An arginine on a loop of the bacterial protein YggU, next to a hydrophobic patch formed by strands and a helix, marks the site that this antibody Fv is modelled against. Every structure and binding outcome here is a prediction, with no affinity measurement behind it.

Target: MNAVTVNDDGLVLRLYIQPKASRDSIVGLHGDEVKVAITAPPVDGQANSHLVKFLGKQFRVAKSQVVIEKGELGRHKQIKNH

Starting design: VH: QVQLQQSGAELVRPGTSVKISCKASGYNLLFDWFGWVKQRPGHGLEWIGDIALVNGRTNYNEKFKGKATLTADTSSSTAYMQLSSLTSEDSAVYFCATGQITFEYWGQGTTLTVSS VL: DIQMTQSSSSFSVSLGDRTTITCKASEDVDGDVAWFQQKPGNAPRLLISGATDLETGVPSRFSGSGSGKDYTLSITSLQTEDVATYYCQQEYSSLWTFGGGTKLEIK

Predicted structure:
Amino acid sequence: MNAVTVNDDGLVLRLYIQPKASRDSIVGLHGDEVKVAITAPPVDGQANSHLVKFLGKQFRVAKSQVVIEKGELGRHKQIKNH
Amino acid sequence: QVQLQQSGAELVRPGTSVKISCKASGYNLLFDWFGWVKQRPGHGLEWIGDIALVNGRTNYNEKFKGKATLTADTSSSTAYMQLSSLTSEDSAVYFCATGQITFEYWGQGTTLTVSS
Amino acid sequence: DIQMTQSSSSFSVSLGDRTTITCKASEDVDGDVAWFQQKPGNAPRLLISGATDLETGVPSRFSGSGSGKDYTLSITSLQTEDVATYYCQQEYSSLWTFGGGTKLEIK
Repeated sequence: MNAVTVNDDGLVLRLYIQPKASRDSIVGLHGDEVKVAITAPPVDGQANSHLVKFLGKQFRVAKSQVVIEKGELGRHKQIKNH
Repeated sequence: QVQLQQSGAELVRPGTSVKISCKASGYNLLFDWFGWVKQRPGHGLEWIGDIALVNGRTNYNEKFKGKATLTADTSSSTAYMQLSSLTSEDSAVYFCATGQITFEYWGQGTTLTVSS
Repeated sequence: DIQMTQSSSSFSVSLGDRTTITCKASEDVDGDVAWFQQKPGNAPRLLISGATDLETGVPSRFSGSGSGKDYTLSITSLQTEDVATYYCQQEYSSLWTFGGGTKLEIK
């Protein structure tokens, strides 16, 4: 499986989330996932909202275009970036 | 450490086009964008646009639509900016820059002089 | 577009002094402000992102503060190498804009 898939309608990412980091960052490729560190605590809605905002800024898209497709409650997530 | 190396200075005539390159080395920048910034003497910094290396997606400052065209070559980690229909207003230093939050790493700049 | 205004175009300052540079946004930018240092002949250097987050390798005498529309860059114990032009930038909208710059000069 690929960590990054480019489709006609956007970018699909398979992520591993490291919460409570000292800085928000895309750490790198780790196997078939992209490791993403975020400063937010691992509280469901807060961590996800923070992640979506960070990825929107990183990929230069509105945060409404960043959708968690799978793994909303876990550290392994699939993200669609329209 | 990320390094951005830009192509050399250009002296060109009005009405022509020029293509400036920006080559990245040091890290995998697949998830980063390459931004371009114009600096005229006495005018500060202007964001021109950016391009994502992963899929070639671009964002442009409206002022530069039709003036600047951004492309990238993912295999060589190189971004390009073409400036068309050049006038004296295009004489400036042009920087490329990249990062995960904002402009963390900068190229050395490319001086463009448009002269008759 | 969100305009970023640096009210002072230049300051004359003494070595060792504390100096502040201000930047006002035309609308609330939620702390999404970066600060850059630029010396003649060089590219800008990122000092601070997110209004307060000091970049790696930037001396601790630099700090950022502010919220809403009003942001400051502070330099304590000014050094000779701090003579430069300083720019703010909003990173809130996808249409990035810079302030006009503030040049520090030594008295």

Numbering runs sequentially along each chain. HC and LC mark the antibody's heavy and light chains, and unmarked residues are the target's. That arginine is Arg60, and the patch includes Val4, Ile26, Val34 and Phe59. Each variant is built on, and compared with, the working design, the best one so far.

What happens with HC D50W, HC Q100I and LC S94E? HC Asp50 forms a salt bridge with Arg60, HC Gln100 hydrogen-bonds to the Ile26 backbone, and the LC Ser94 backbone bonds to Arg60.

Prediction: The variant binds far worse, with no reliable pose. Losing the salt bridge and the glutamine's amide may both contribute.

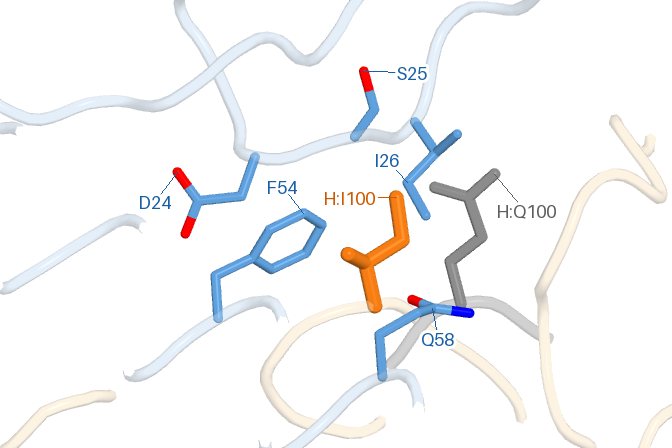
HC Q100I near Ile26, Phe54 and Gln58, with the old side chain gray, the new one orange and target residues blue. These views use one predicted model apiece and draw its polar contacts as dashes; only those that persist from model to model count as bonds in the text.

How do LC D53E, S93N, S94L and W96G fare? LC Trp96 lies against Arg60, LC Ser94 bonds to it and LC Ser93 grazes it, while LC Asp53 has no lasting contact.

Prediction: The modelled interaction gets much weaker. LC Leu94 adds packing on Arg60 and Val61, but LC Gly96 loses contact. Removing the ring beside the arginine is a plausible cause.

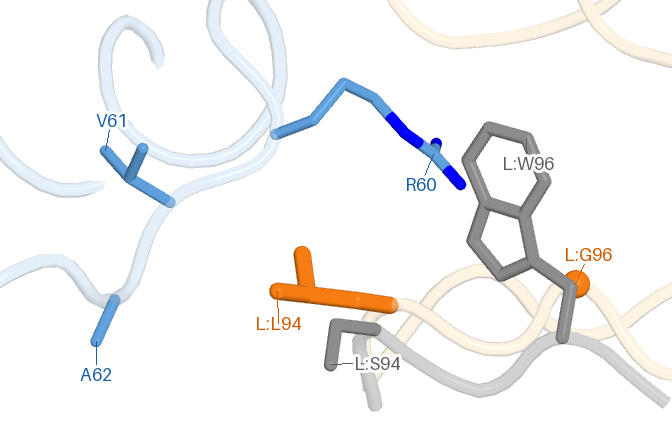
LC S94L and W96G beside Arg60, Val61 and Ala62.

What about HC F31L with LC E55F? HC Phe31, in CDR-H1, rests on the hydrophobic patch, and LC Glu55 pairs with Arg23.

Prediction: Binding is about the same, and the working design stays. HC Leu31 retains Val4 and Val34, while LC Phe55 only brushes Arg23. The salt bridge seems dispensable here.

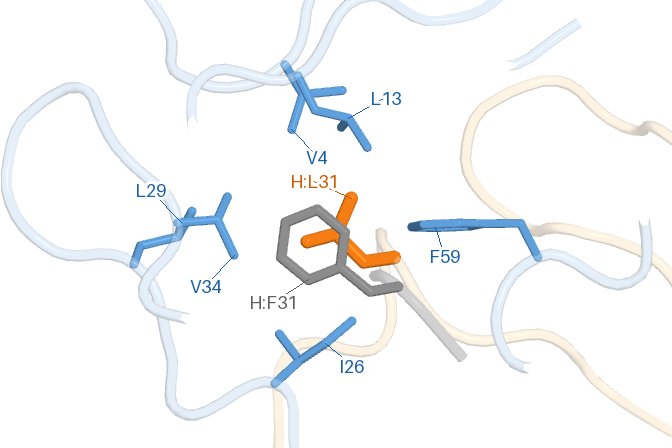
HC F31L among Val4, Ile26, Val34 and Phe59.

What follows from HC F31K and LC D32Y? HC Phe31 covers the patch, and LC Asp32 forms a salt bridge with Lys57.

Prediction: Binding is far worse, and no dependable pose emerges. A charge on the hydrophobic patch is probably costly, as may be the loss of the lysine's partner.

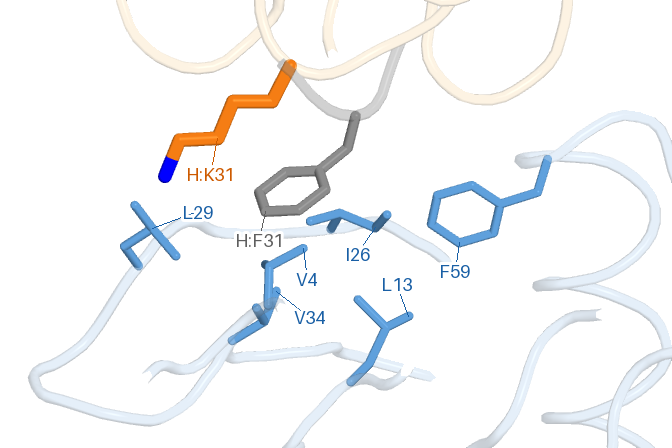
HC F31K overlaid on the earlier pose, near Val4, Ile26 and Phe59.

How do HC F31T, HC D50E and LC D32G compare? The original residues meet the patch, Arg60 and Lys57, respectively.

Prediction: The modelled interaction weakens greatly, leaving the pose uncertain. Threonine is small and polar for the patch, glutamate keeps the charge but alters its reach, and glycine cannot pair with lysine. Any of these could be responsible.

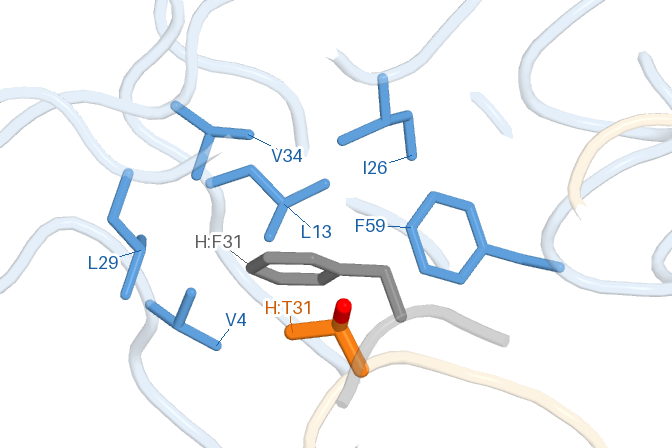
HC F31T overlaid on the earlier pose, near Val4, Val34 and Phe59.

What if HC F31L comes with HC I101P? HC Phe31 sits on the patch, while HC Ile101, in CDR-H3, only grazes Arg23 and Gln58.

Prediction: Binding is essentially unchanged, so neither change is kept. HC Leu31 covers much of the patch and reaches Leu13, and HC Pro101 meets Lys57. Leucine apparently can substitute in this setting.

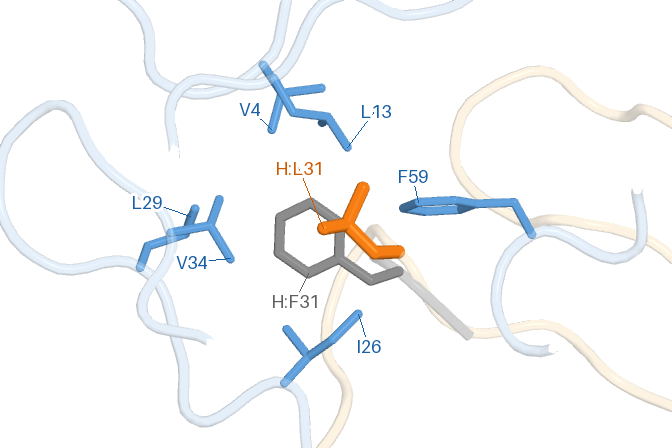
HC F31L among Val4, Leu13, Ile26, Val34 and Phe59.

What do LC E91Q, S94A and W96F do in CDR-L3? LC Glu91 brushes Lys57, LC Ser94 bonds to Arg60 through its backbone, and LC Trp96 presses against Arg60.

Prediction: The variant binds better and becomes the working design. LC Ala94 keeps the backbone bond, LC Phe96 still flanks Arg60, and LC Gln91 has no stable contact. Elsewhere, HC Phe31 reaches Leu13 and HC Asn28 meets Val27 and Gly28, while HC Asp32 loses its bond to Gln58. A small shift in seating may explain the gain.

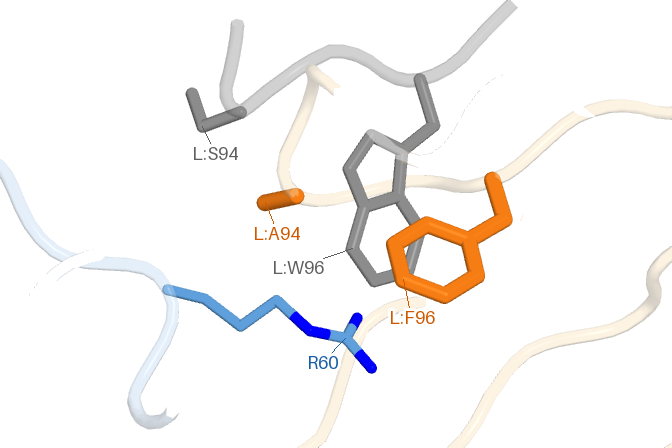
LC S94A and W96F beside Arg60.

What comes of HC W33Y and Q100L? HC Trp33 bonds to the Gln58 backbone and lies against Phe59 and Arg60, and HC Gln100 bonds to the Ile26 backbone.

Prediction: Binding is far worse, without a trustworthy pose. Tyrosine places its donor differently from tryptophan and leucine's side chain has none, so both backbone bonds may be lost.

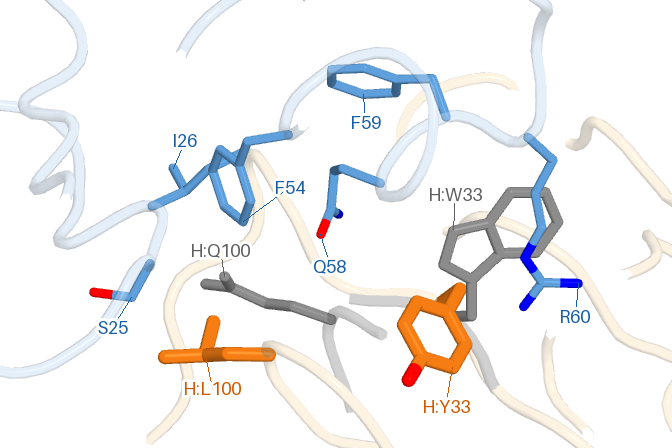
HC W33Y and Q100L overlaid on the earlier pose, near Ile26, Gln58, Phe59 and Arg60.

How does the design respond to HC D32N and R57K? HC Asp32 now has no lasting contact, and HC Arg57 bonds to the backbone of Phe59 and Arg60.

Prediction: The modelled interaction gets stronger, and both changes carry forward. HC Lys57 keeps only the Phe59 bond and HC Asn32 gains no contact, so the contacts do not explain the improvement.

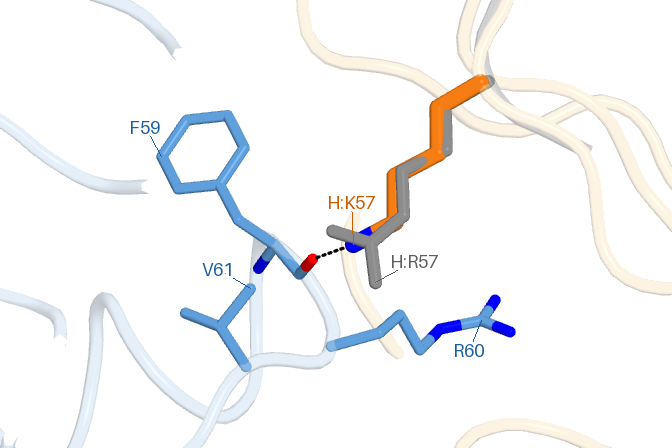
HC R57K beside Phe59, Arg60 and Val61.

What is the effect of HC L30V with F31L? HC Leu30 grazes Leu29, and HC Phe31 spans the patch, now including Leu13.

Prediction: This pair binds far worse. HC Val30 brushes Val4, and HC Leu31 misses Leu13 and Ile26. Since leucine was tolerated earlier, the neighbouring valine or the changes adopted since may matter.

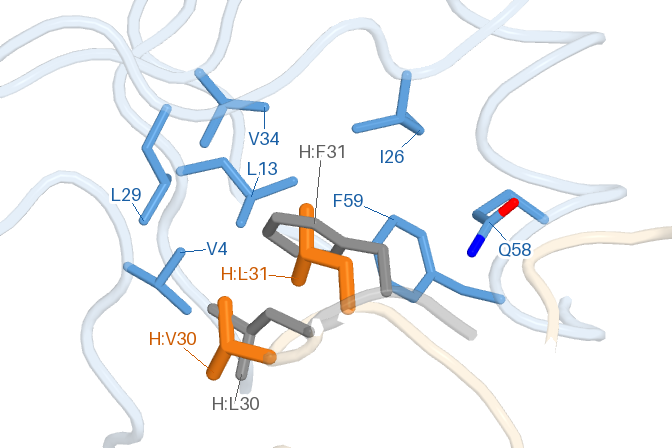
HC F31L and L30V near Val4, Leu13, Ile26 and Leu29.

And HC F31L with LC F96S? These phenylalanines rest on the patch and on Arg60, respectively.

Prediction: The modelled interaction gets weaker. HC Leu31 again misses Leu13 and Ile26, LC Ser96 loses Arg60, and the bonds from HC Lys57 and LC Ala94 disappear despite new contacts elsewhere. The ring at LC 96 may help hold the arginine's loop in place.

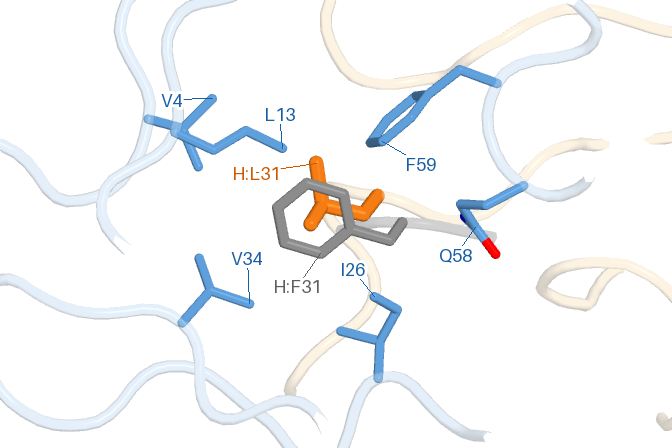
HC F31L near Val4, Leu13, Ile26 and Phe59.

Where do HC K57F and Q100L lead? HC Lys57 bonds to the backbone of Phe59, and HC Gln100 to that of Ile26.

Prediction: The variant binds worse. HC Phe57 makes no stable contact. HC Leu100 lies against Ile26 and Gln58 and gains a backbone bond to Gln58, which apparently does not repay the lost side-chain bonds.

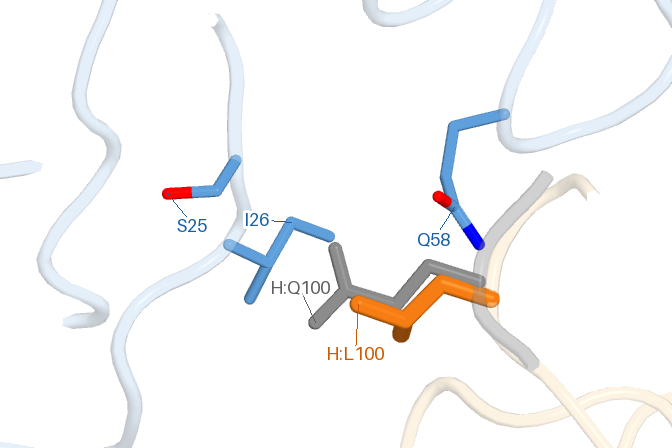
HC Q100L beside Ser25, Ile26 and Gln58.

What results from HC F31L, D50G and I101V with LC F96Y? HC Phe31 covers the patch, HC Ile101 now touches Phe54, Lys57 and Gln58, and HC Asp50 and LC Phe96 both engage Arg60.

Prediction: Binding is far worse, and the pose is unresolved. Removing the arginine's salt-bridge partner is a likely cause, though it is not isolated.

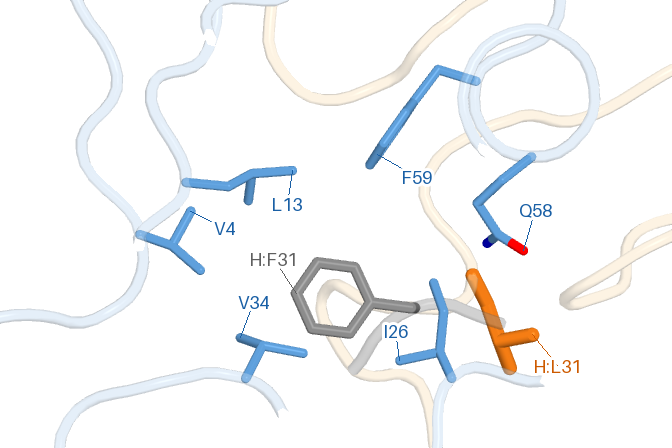
HC F31L near Val4, Ile26, Val34 and Phe59.

How do HC A52L and F103Y fare with LC D53S and F96Y? HC Ala52 and LC Asp53 lack lasting contacts, HC Phe103 grazes Arg60, and LC Phe96 lies against it.

Prediction: The modelled interaction strengthens, making this the working design. HC Leu52 reaches Phe59, LC Tyr96 adds a hydrogen bond to Arg60, and LC Ala94 now packs there too. HC Tyr103 and LC Ser53 make no stable contact. The added packing and hydroxyl plausibly help, which also suggests tyrosine was not the previous variant's problem.

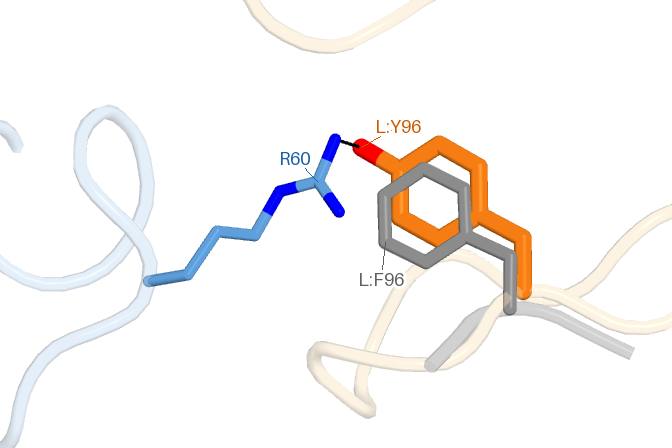
LC F96Y beside Arg60.

What happens with HC F31I, LC D32N and LC A94L? HC Phe31 spans the patch, LC Asp32 pairs with Lys57, and LC Ala94 sits against Arg60.

Prediction: The variant binds far worse. HC Ile31 misses Leu13 and Val34, LC Asn32 reduces the salt bridge to a hydrogen bond, and LC Leu94 keeps the alanine's contacts. Thinner patch coverage and the lost charge are likely contributors.

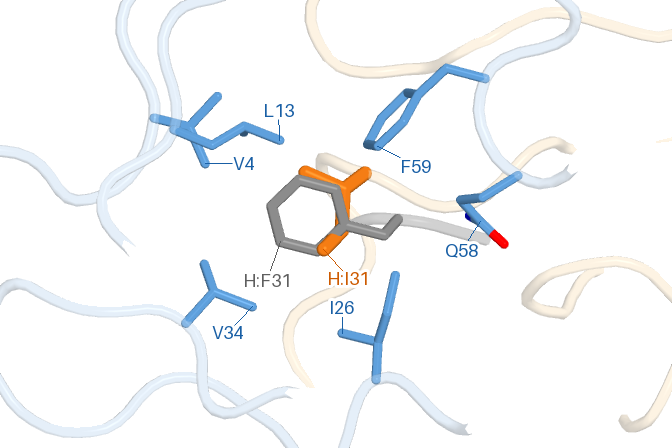
HC F31I among Val4, Leu13, Ile26, Val34 and Phe59.

What about HC N28W, N55S and Q100T? HC Asn28 touches Gly28, HC Asn55 touches Leu11, and HC Gln100 bonds to the Ile26 backbone.

Prediction: The modelled interaction gets much weaker. HC Trp28 spreads across Met1, Ile26, Gly28, Leu29 and Val34, but HC Ser55 only skims Val6 and Leu11, HC Thr100 loses the Ile26 bond, and HC Ile101 leaves Phe54. The extra hydrophobic contact seems not to offset these losses.

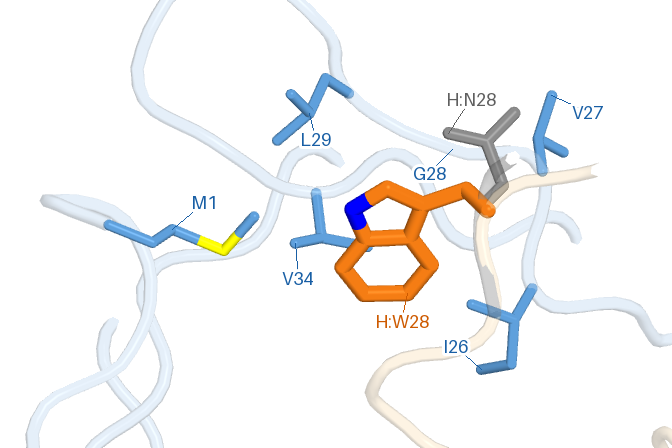
HC N28W near Met1, Ile26, Gly28, Leu29 and Val34.

The best design overall carries HC D32N, A52L, R57K and F103Y with LC D53S, E91Q, S94A and W96Y. It is predicted to bind far better than the start, with a confidently modelled interface.

Final design: VH: QVQLQQSGAELVRPGTSVKISCKASGYNLLFNWFGWVKQRPGHGLEWIGDILLVNGKTNYNEKFKGKATLTADTSSSTAYMQLSSLTSEDSAVYFCATGQITYEYWGQGTTLTVSS VL: DIQMTQSSSSFSVSLGDRTTITCKASEDVDGDVAWFQQKPGNAPRLLISGATSLETGVPSRFSGSGSGKDYTLSITSLQTEDVATYYCQQQYSALYTFGGGTKLEIK

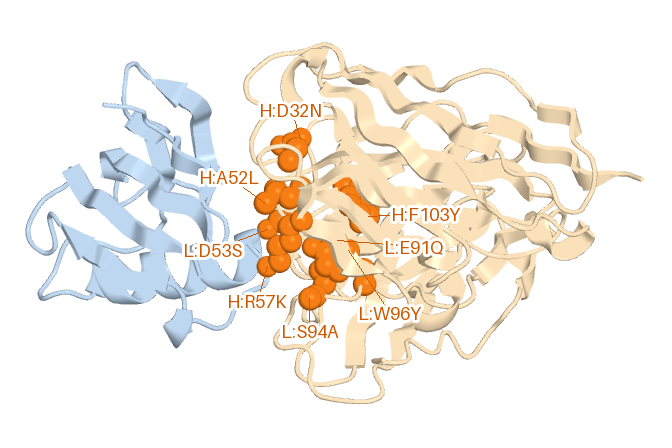
The final complex, with the target pale blue, the binder pale orange and side chains that differ from the start as orange spheres.

Because the changes came in groups, the lessons for single positions are inferences. The predictions favor surrounding Arg60 with aspartate at HC 50, tryptophan at HC 33, an aromatic ring at LC 96 (tyrosine in the best design) and a small residue at LC 94. For the hydrophobic patch they favor phenylalanine at HC 31, where leucine is only sometimes tolerated, with leucine at HC 52 against Phe59. They also favor glutamine at HC 100 and lysine at HC 57 to bond with the target's backbone, and aspartate at LC 32 opposite Lys57.

They argue against polar or charged side chains at HC 31, stripping the ring from LC 96, replacing the aspartates that face Arg60 and Lys57, and trading hydrogen bonds to the target's backbone for hydrophobic bulk.